# Nanobody mutations at the surface of a bacterial thioredoxin

The surface this nanobody covers has two kinds of chemistry. Loops present a tryptophan, a cysteine and an arginine, and beside them runs an acidic stretch of aspartates and glutamate. It belongs to a thiol-disulfide isomerase/thioredoxin from Pseudomonadota.

Target sequence: MTKAALLTLYGRAWCHLCDDMRVALEPFLAEFGAQVEVVDVDSDPVLEARYNELVPVLLCDGVELCHYHLDVTRVREALAARITRTAATP

Starting nanobody: DVQLVESGGGLVQPGGSLRLSCAASGFTAGLRRNGWFRQAPGKEREFIGSISLRTGRTFYAVSEKGRFTISRDNSKNTLYLQMNSLRPEDTAVYYCAARQRRSGTYYHAYWGQGTLVTVSS

The predicted pose of the binder on its target:
Amino acid sequence: MTKAALLTLYGRAWCHLCDDMRVALEPFLAEFGAQVEVVDVDSDPVLEARYNELVPVLLCDGVELCHYHLDVTRVREALAARITRTAATP
Amino acid sequence: DVQLVESGGGLVQPGGSLRLSCAASGFTAGLRRNGWFRQAPGKEREFIGSISLRTGRTFYAVSEKGRFTISRDNSKNTLYLQMNSLRPEDTAVYYCAARQRRSGTYYHAYWGQGTLVTVSS
């Protein structure tokens, strides 16, 4: 079974931009067979302190791809790069 | 459970100021975030902003920075919304909401009944 890419979305309830990013991300998750872990920053004081003014923040492998609005180019590049690495012949 | 009661609504002239209050009572342990929403006639409910009970940090909808200020008096379990430079388009029912951590990453939301603010000359 090929491992799907896992993205992390830091967000919170009562956040229109967070909701918008989740919806906009869905077609890319389906296209690339990827998953996203949604993390509520209010669940952890460290996350709240770091991301309060930045939500929603989308990360891949610990690297920020975008915040506030989905960056389609960065998301495609990150997900495509993972497929290329997984499919590469040594 | 948590009960939220808003007050301070009323009629105000354009350019005026108004301070709304929201008192929380009941089992308030585990409350993590308190916030304000509004709903104008015929419109969807709109988030204004919120405040963390743990850190005191505020989070505002992008459009609302500048005229509205959220604060909380923890000793009274009361949330405030200070509204300045009011305009007719601020006319709406204003709702208080709170999020309570129930277990792990699951939260329960509570809503008040709302208080009407009318901005009209």
């Amino acid at each position: 079974m090929t491992k799907a890419a896992l993205l992390t979305l830091y967000g919170r309830a009562w956040c229109h931009l967070c909701d918008d990013m989740r919806v906009a991300l869905e077609p890319f998750l389906a296209e690339f067979g990827a998953q996203v872990e949604v993390v509520d920053v209010d669940s952890d004081p460290v996350l709240e302190a770091r991301y309060n003014e930045l939500v929603p923040v989308l990360l891949c492998d610990g690297v920020e791809l975008c915040h506030y609005h989905l960056d389609v180019t960065r998301v495609r590049e990150a997900l495509a790069a993972r497929i290329t690495r997984t499919a590469a012949t040594p | 459970d948590v009960q939220l009661v808003e007050s301070g609504g009323g009629l105000v002239q354009p350019g005026g100021s108004l301070r709304l209050s929201c008192a929380a009572s009941g089992f308030t342990a585990g409350l993590r975030r308190n916030g304000w929403f509004r709903q104008a006639p015929g419109k969807e409910r709109e988030f204004i902003g919120s405040i963390s009970l743990r850190t005191g940090r505020t989070f505002y909808a992008v459009s609302e920075k500048g005229r509205f200020t959220i604060s909380r008096d923890n000793s009274k379990n009361t949330l405030y919304l200070q509204m300045n430079s009011l305009r007719p388009e601020d006319t709406a029912v204003y709702y208080c909401a709170a999020r309570q951590r129930r277990s792990g990453t699951y939260y329960h939301a509570y809503w008040g009944q709302g208080t009407l603010v009318t901005v009209s000359s």

All structures and binding effects here are computed, not measured. Residues are numbered sequentially along each chain, without an antibody numbering scheme. Each design is made from, and compared with, the best design so far.

## 1. R99E

The binder's Arg99, in CDR3, lies against target Ala13 and Trp14 and forms salt bridges with Asp40 and Asp42. What does reversing its charge do?

Result: The mutation is predicted to weaken binding greatly, leaving no reliable pose. The two aspartates probably repel the glutamate.

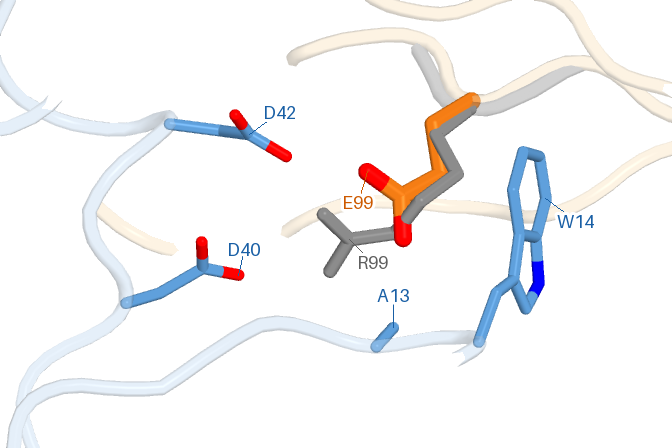
R99E overlaid on the earlier pose near Ala13, Trp14, Asp40 and Asp42, with the old side chain gray, the new one orange and target residues blue. Only one of the repeated predictions is pictured each time, with dashes for its possible hydrogen bonds; the text goes by what most predictions agree on, which may be fewer bonds.

## 2. S50A/T55R

In CDR2, Ser50 touches target Trp14, and Thr55 hydrogen-bonds to target Glu48. How do alanine and arginine compare?

Result: This design is predicted to bind far more weakly, with no dependable placement. Arginine might be too long here, but either mutation could be responsible.

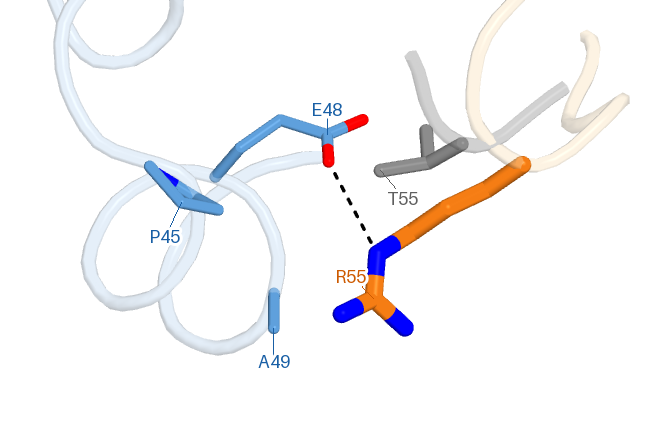
T55R with target Pro45, Glu48 and Ala49.

## 3. R33H

Arg33 in CDR1 rests on target Trp14 and pairs with Asp42 and Glu48, despite the target's positive Arg12 nearby. Can histidine fill this role?

Result: Much weaker binding is predicted, and the pose is uncertain. Shorter and mostly neutral, histidine probably cannot keep the salt bridges.

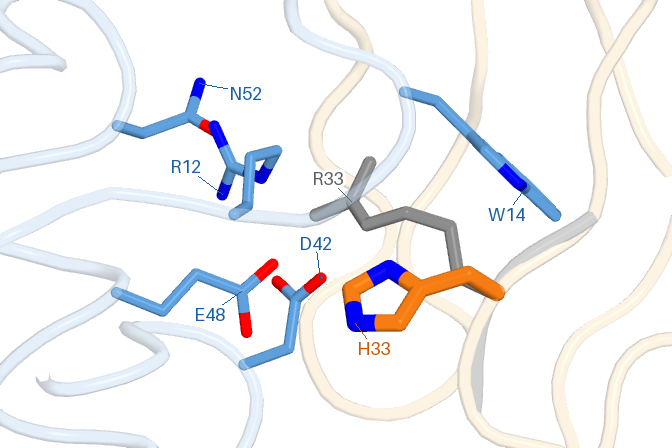
R33H overlaid on the earlier pose, with target Arg12, Trp14, Asp42 and Glu48.

## 4. R32Y/R54E

Arg32 in CDR1 has no consistent target contact, while Arg54 in CDR2 leans on target Pro45. What happens when both arginines go?

Result: The pair is predicted to strengthen binding, making this the best design so far, and both mutations carry forward. Tyr32 sits against target Asp42, which Glu54 only grazes. Binder Arg57 gains a salt bridge to target Glu48 and contact with Ala49, and binder Thr55 settles against Glu48.

In exchange, binder Arg33 and Ser52 lose their bonds to target Glu48, and binder Arg99 its bridge to Asp40. The new contacts may outweigh these losses, though neither mutation can be credited alone.

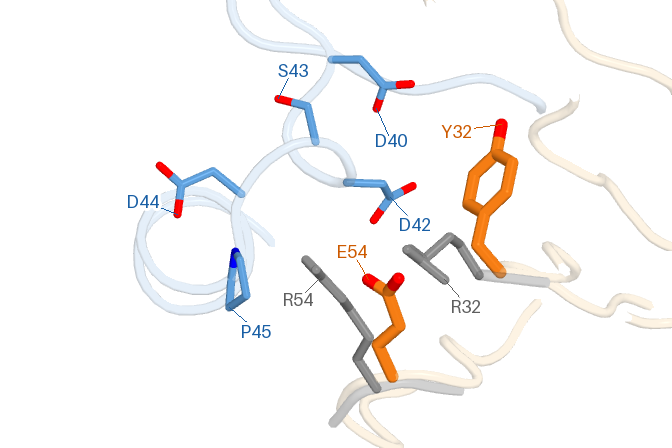
R32Y/R54E with target Asp40, Asp42, Ser43, Asp44 and Pro45.

## 5. S52D/F59I

In CDR2, Ser52 now just brushes target Glu48, while Phe59 lies across target Arg12, Cys15 and Val55. Do aspartate and isoleucine suit these spots?

Result: Together they are predicted to weaken binding sharply, and no clear pose emerges. Repulsion from Glu48 and loss of the aromatic ring are both plausible causes.

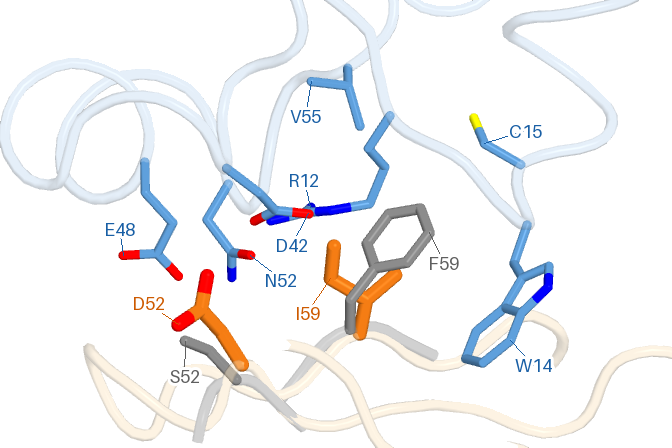
S52D/F59I overlaid on the earlier pose, with target Arg12, Cys15, Glu48 and Val55.

## 6. Q100E/A109E

Neither Gln100 nor Ala109 in CDR3 keeps contact with the target. What do two glutamates bring?

Result: The design is predicted to bind more weakly. Glu109 hydrogen-bonds to target Trp14, Glu100 finds no partner, and the pose shifts. Binder Arg33 and Arg99 gain salt bridges to target Asp40 and Asp19, respectively, but binder Tyr32 leaves Asp42 and Thr55 leaves Glu48. The rearrangement seems to cost more than the new bonds repay.

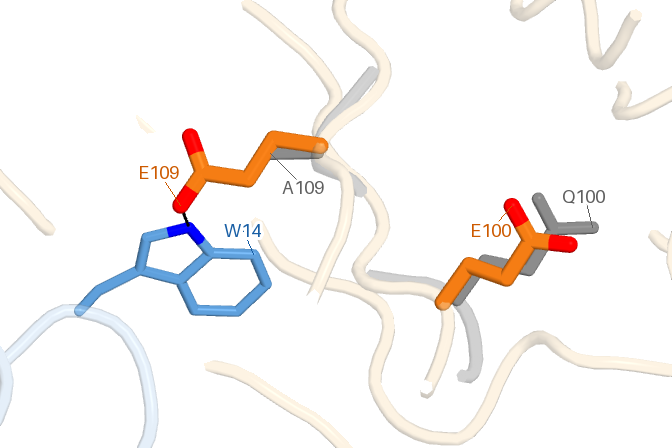
Q100E/A109E with target Trp14, the old binder overlaid on the new pose.

## 7. F59S

Binder Phe59 covers target Arg12, Cys15 and Val55. Is a small polar residue enough?

Result: Serine is predicted to weaken binding severely, with no trustworthy pose. It likely cannot fill the space where the ring meets those three side chains.

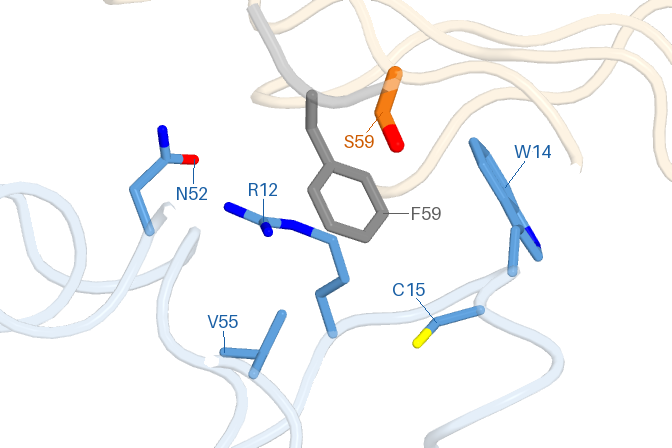
F59S with target Arg12, Cys15 and Val55.

## 8. R33D

Binder Arg33 now touches target Arg12 and Trp14 and forms a salt bridge with Asp42. With both charges nearby, how does aspartate fare?

Result: Binding is predicted to be far weaker, and the complex is poorly defined. Aspartate could in principle attract Arg12, but it probably lacks the reach and is repelled by Asp42.

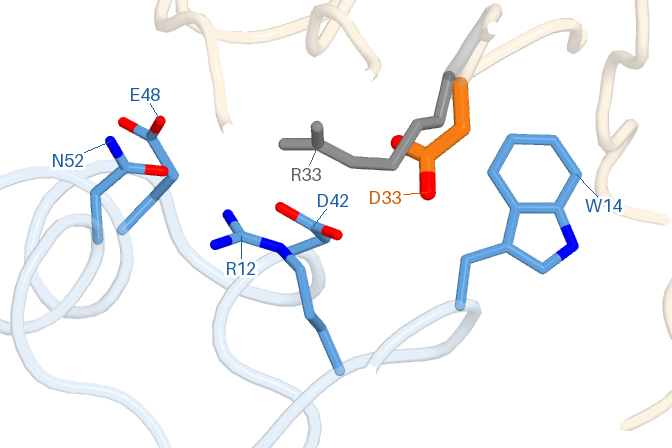
R33D overlaid on the earlier pose, with target Arg12, Trp14 and Asp42.

## 9. R99E

In the best design so far, Arg99 touches target Ala13 and Trp14 without a steady salt bridge. What does glutamate do in this setting?

Result: It is again predicted to weaken binding greatly, with no settled pose. Broken salt bridges therefore seem an incomplete explanation. Arginine's packing, or its charge near an acidic surface, may also matter.

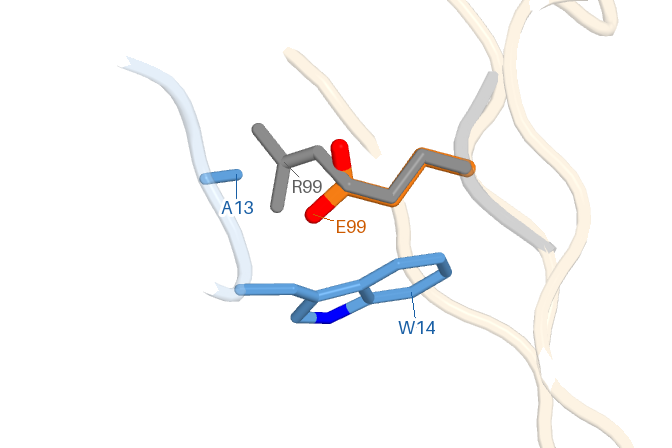
R99E overlaid on the earlier pose, with target Ala13 and Trp14.

## 10. A29S

Ala29 in CDR1 makes no lasting target contact. Does adding a hydroxyl matter?

Result: Predicted binding is essentially unchanged, and alanine stays. Serine finds no partner either, which probably explains the indifference.

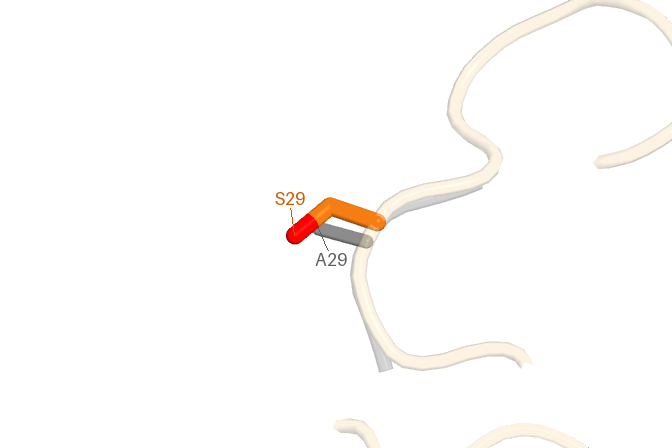
A29S, with no target residue close enough to draw.

## 11. R33F/T55Y

Binder Arg33 pairs with target Asp42 beside Trp14, and binder Thr55 hydrogen-bonds to target Glu48. Can aromatic rings take their places?

Result: The design is predicted to bind much more weakly and cannot be placed reliably. Phenylalanine cannot form a salt bridge and tyrosine may crowd Glu48, but their effects are not separated.

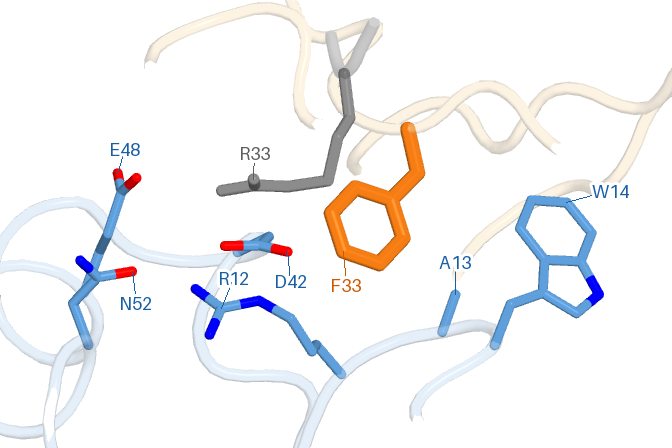
R33F with target Arg12, Trp14, Asp42 and Glu48.

## 12. R99W

Binder Arg99 lies along target Ala13 and Trp14. Does a broad indole ring serve there?

Result: Tryptophan is predicted to weaken binding drastically, leaving the pose unresolved. This suggests that the site prefers a slender, flexible, positive side chain to bulk.

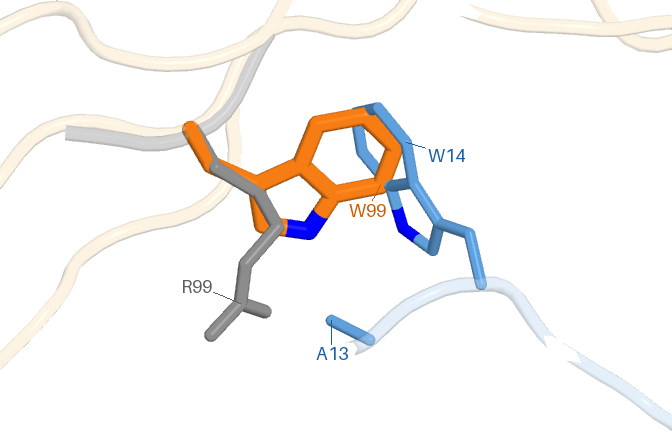
R99W overlaid on the earlier pose, with target Ala13 and Trp14.

## 13. R33H/R99W

Binder Arg33 and Arg99 both touch target Trp14, and Arg33 also pairs with Asp42. How do these replacements behave together?

Result: The combination is predicted to bind far more weakly, without a convincing pose. Each was unfavorable alone, and neither appears to compensate for the other.

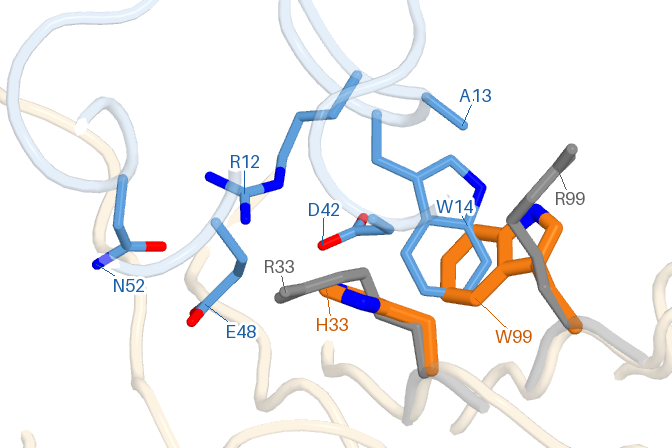
R33H/R99W overlaid on the earlier pose, with target Arg12, Ala13, Trp14 and Asp42.

## 14. T58S/F59M

In CDR2, Thr58 hydrogen-bonds through its backbone to target Asn52, and Phe59 contacts target Arg12, Cys15 and Val55. What do two fairly conservative changes do?

Result: They are predicted to weaken binding greatly, and the placement is uncertain. Serine retains the backbone groups, so the missing ring is the likelier cause, though this design does not isolate it.

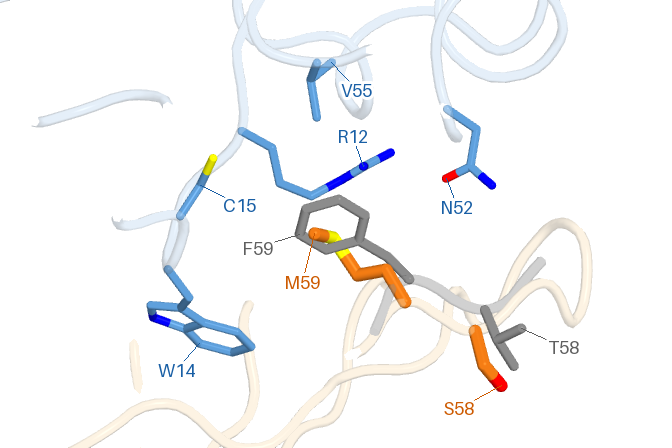
T58S/F59M with target Arg12, Cys15, Asn52 and Val55.

## 15. S52H/R99V

Binder Ser52 makes glancing contact with target Glu48, while binder Arg99 meets Ala13 and Trp14. How do histidine and valine fit?

Result: Much weaker binding is predicted, with no clear pose. Losing arginine could explain it, as in the other designs that replace Arg99, but histidine may contribute.

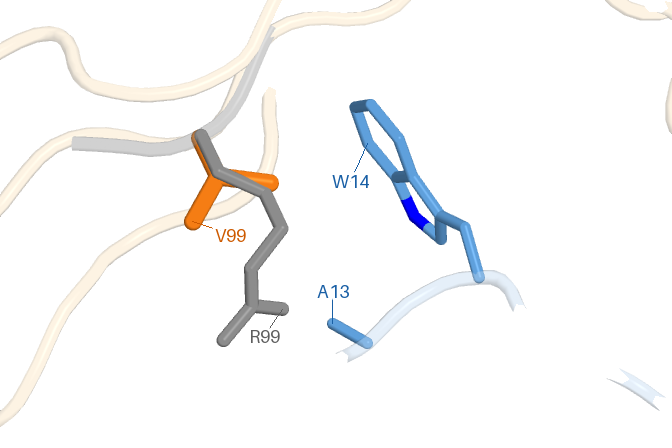
R99V overlaid on the earlier pose, with target Ala13 and Trp14.

## 16. L53R

Leu53 in CDR2 has no regular partner on the target. What does a positive charge do here?

Result: The design is predicted to bind more tightly and becomes the best design so far. Arg53 makes no steady contact either, but binder Arg33 regains its salt bridge to target Glu48. The effect may be indirect, through loop shape or longer-range attraction; the contacts do not show which.

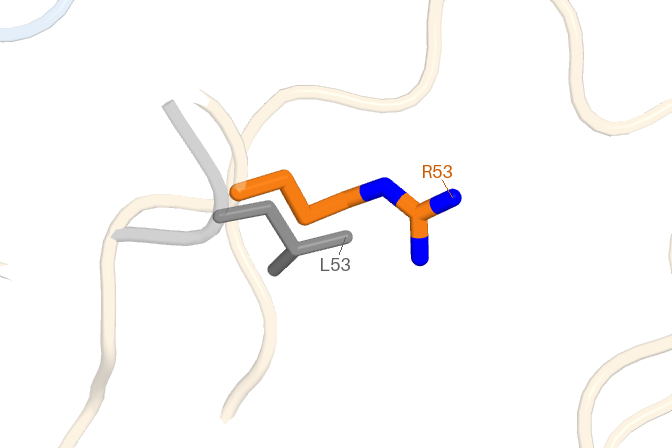
L53R, with no target residue close enough to draw.

## 17. G35V

Gly35 in CDR1 lies just within reach of target Trp14. What happens when it gains a side chain?

Result: Valine is predicted to weaken binding severely, leaving no dependable pose. It probably takes up room that the tryptophan needs.

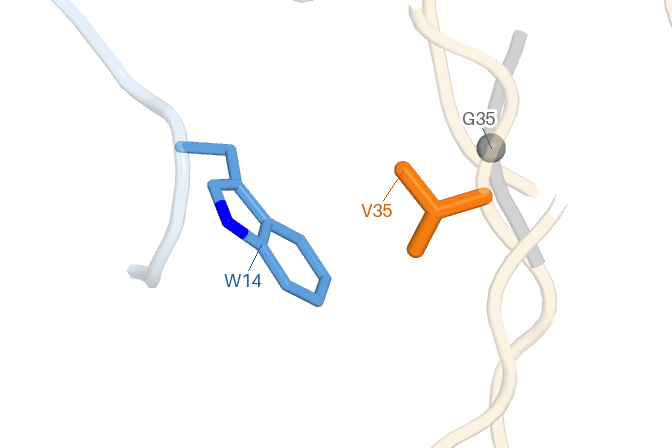
G35V with target Trp14.

## What this target wants from a binder

The best design overall is design 16, carrying R32Y/L53R/R54E. It is predicted to bind far more tightly than the starting nanobody, with moderate confidence in the modelled interface.

Final sequence: DVQLVESGGGLVQPGGSLRLSCAASGFTAGLYRNGWFRQAPGKEREFIGSISRETGRTFYAVSEKGRFTISRDNSKNTLYLQMNSLRPEDTAVYYCAARQRRSGTYYHAYWGQGTLVTVSS

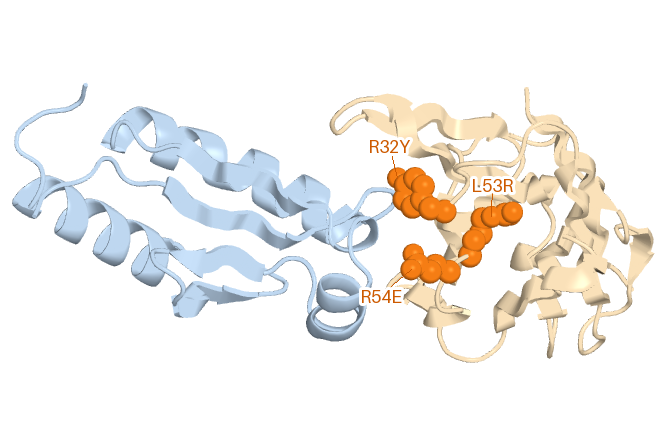
The final complex, with the target pale blue, the binder pale orange and side chains that differ from the start as orange spheres.

The predictions favor a pocket around target Trp14, lined by binder Phe37, Phe47, Ser50, Ala97 and Arg99, with Gly35 apparently leaving room. Beside it, they favor the aromatic Phe59 over target Arg12, Cys15 and Val55.

Along the acidic stretch, they favor binder Arg33 bridging target Asp42 and Glu48, with binder Thr55 and Arg57 also holding Glu48. Tyr32 with Glu54, and then Arg53, improve predicted binding from the edge of the binder's interface.

They argue against replacing binder Arg33 or Arg99, removing the ring at 59, adding bulk at 35, or putting glutamates at both 100 and 109.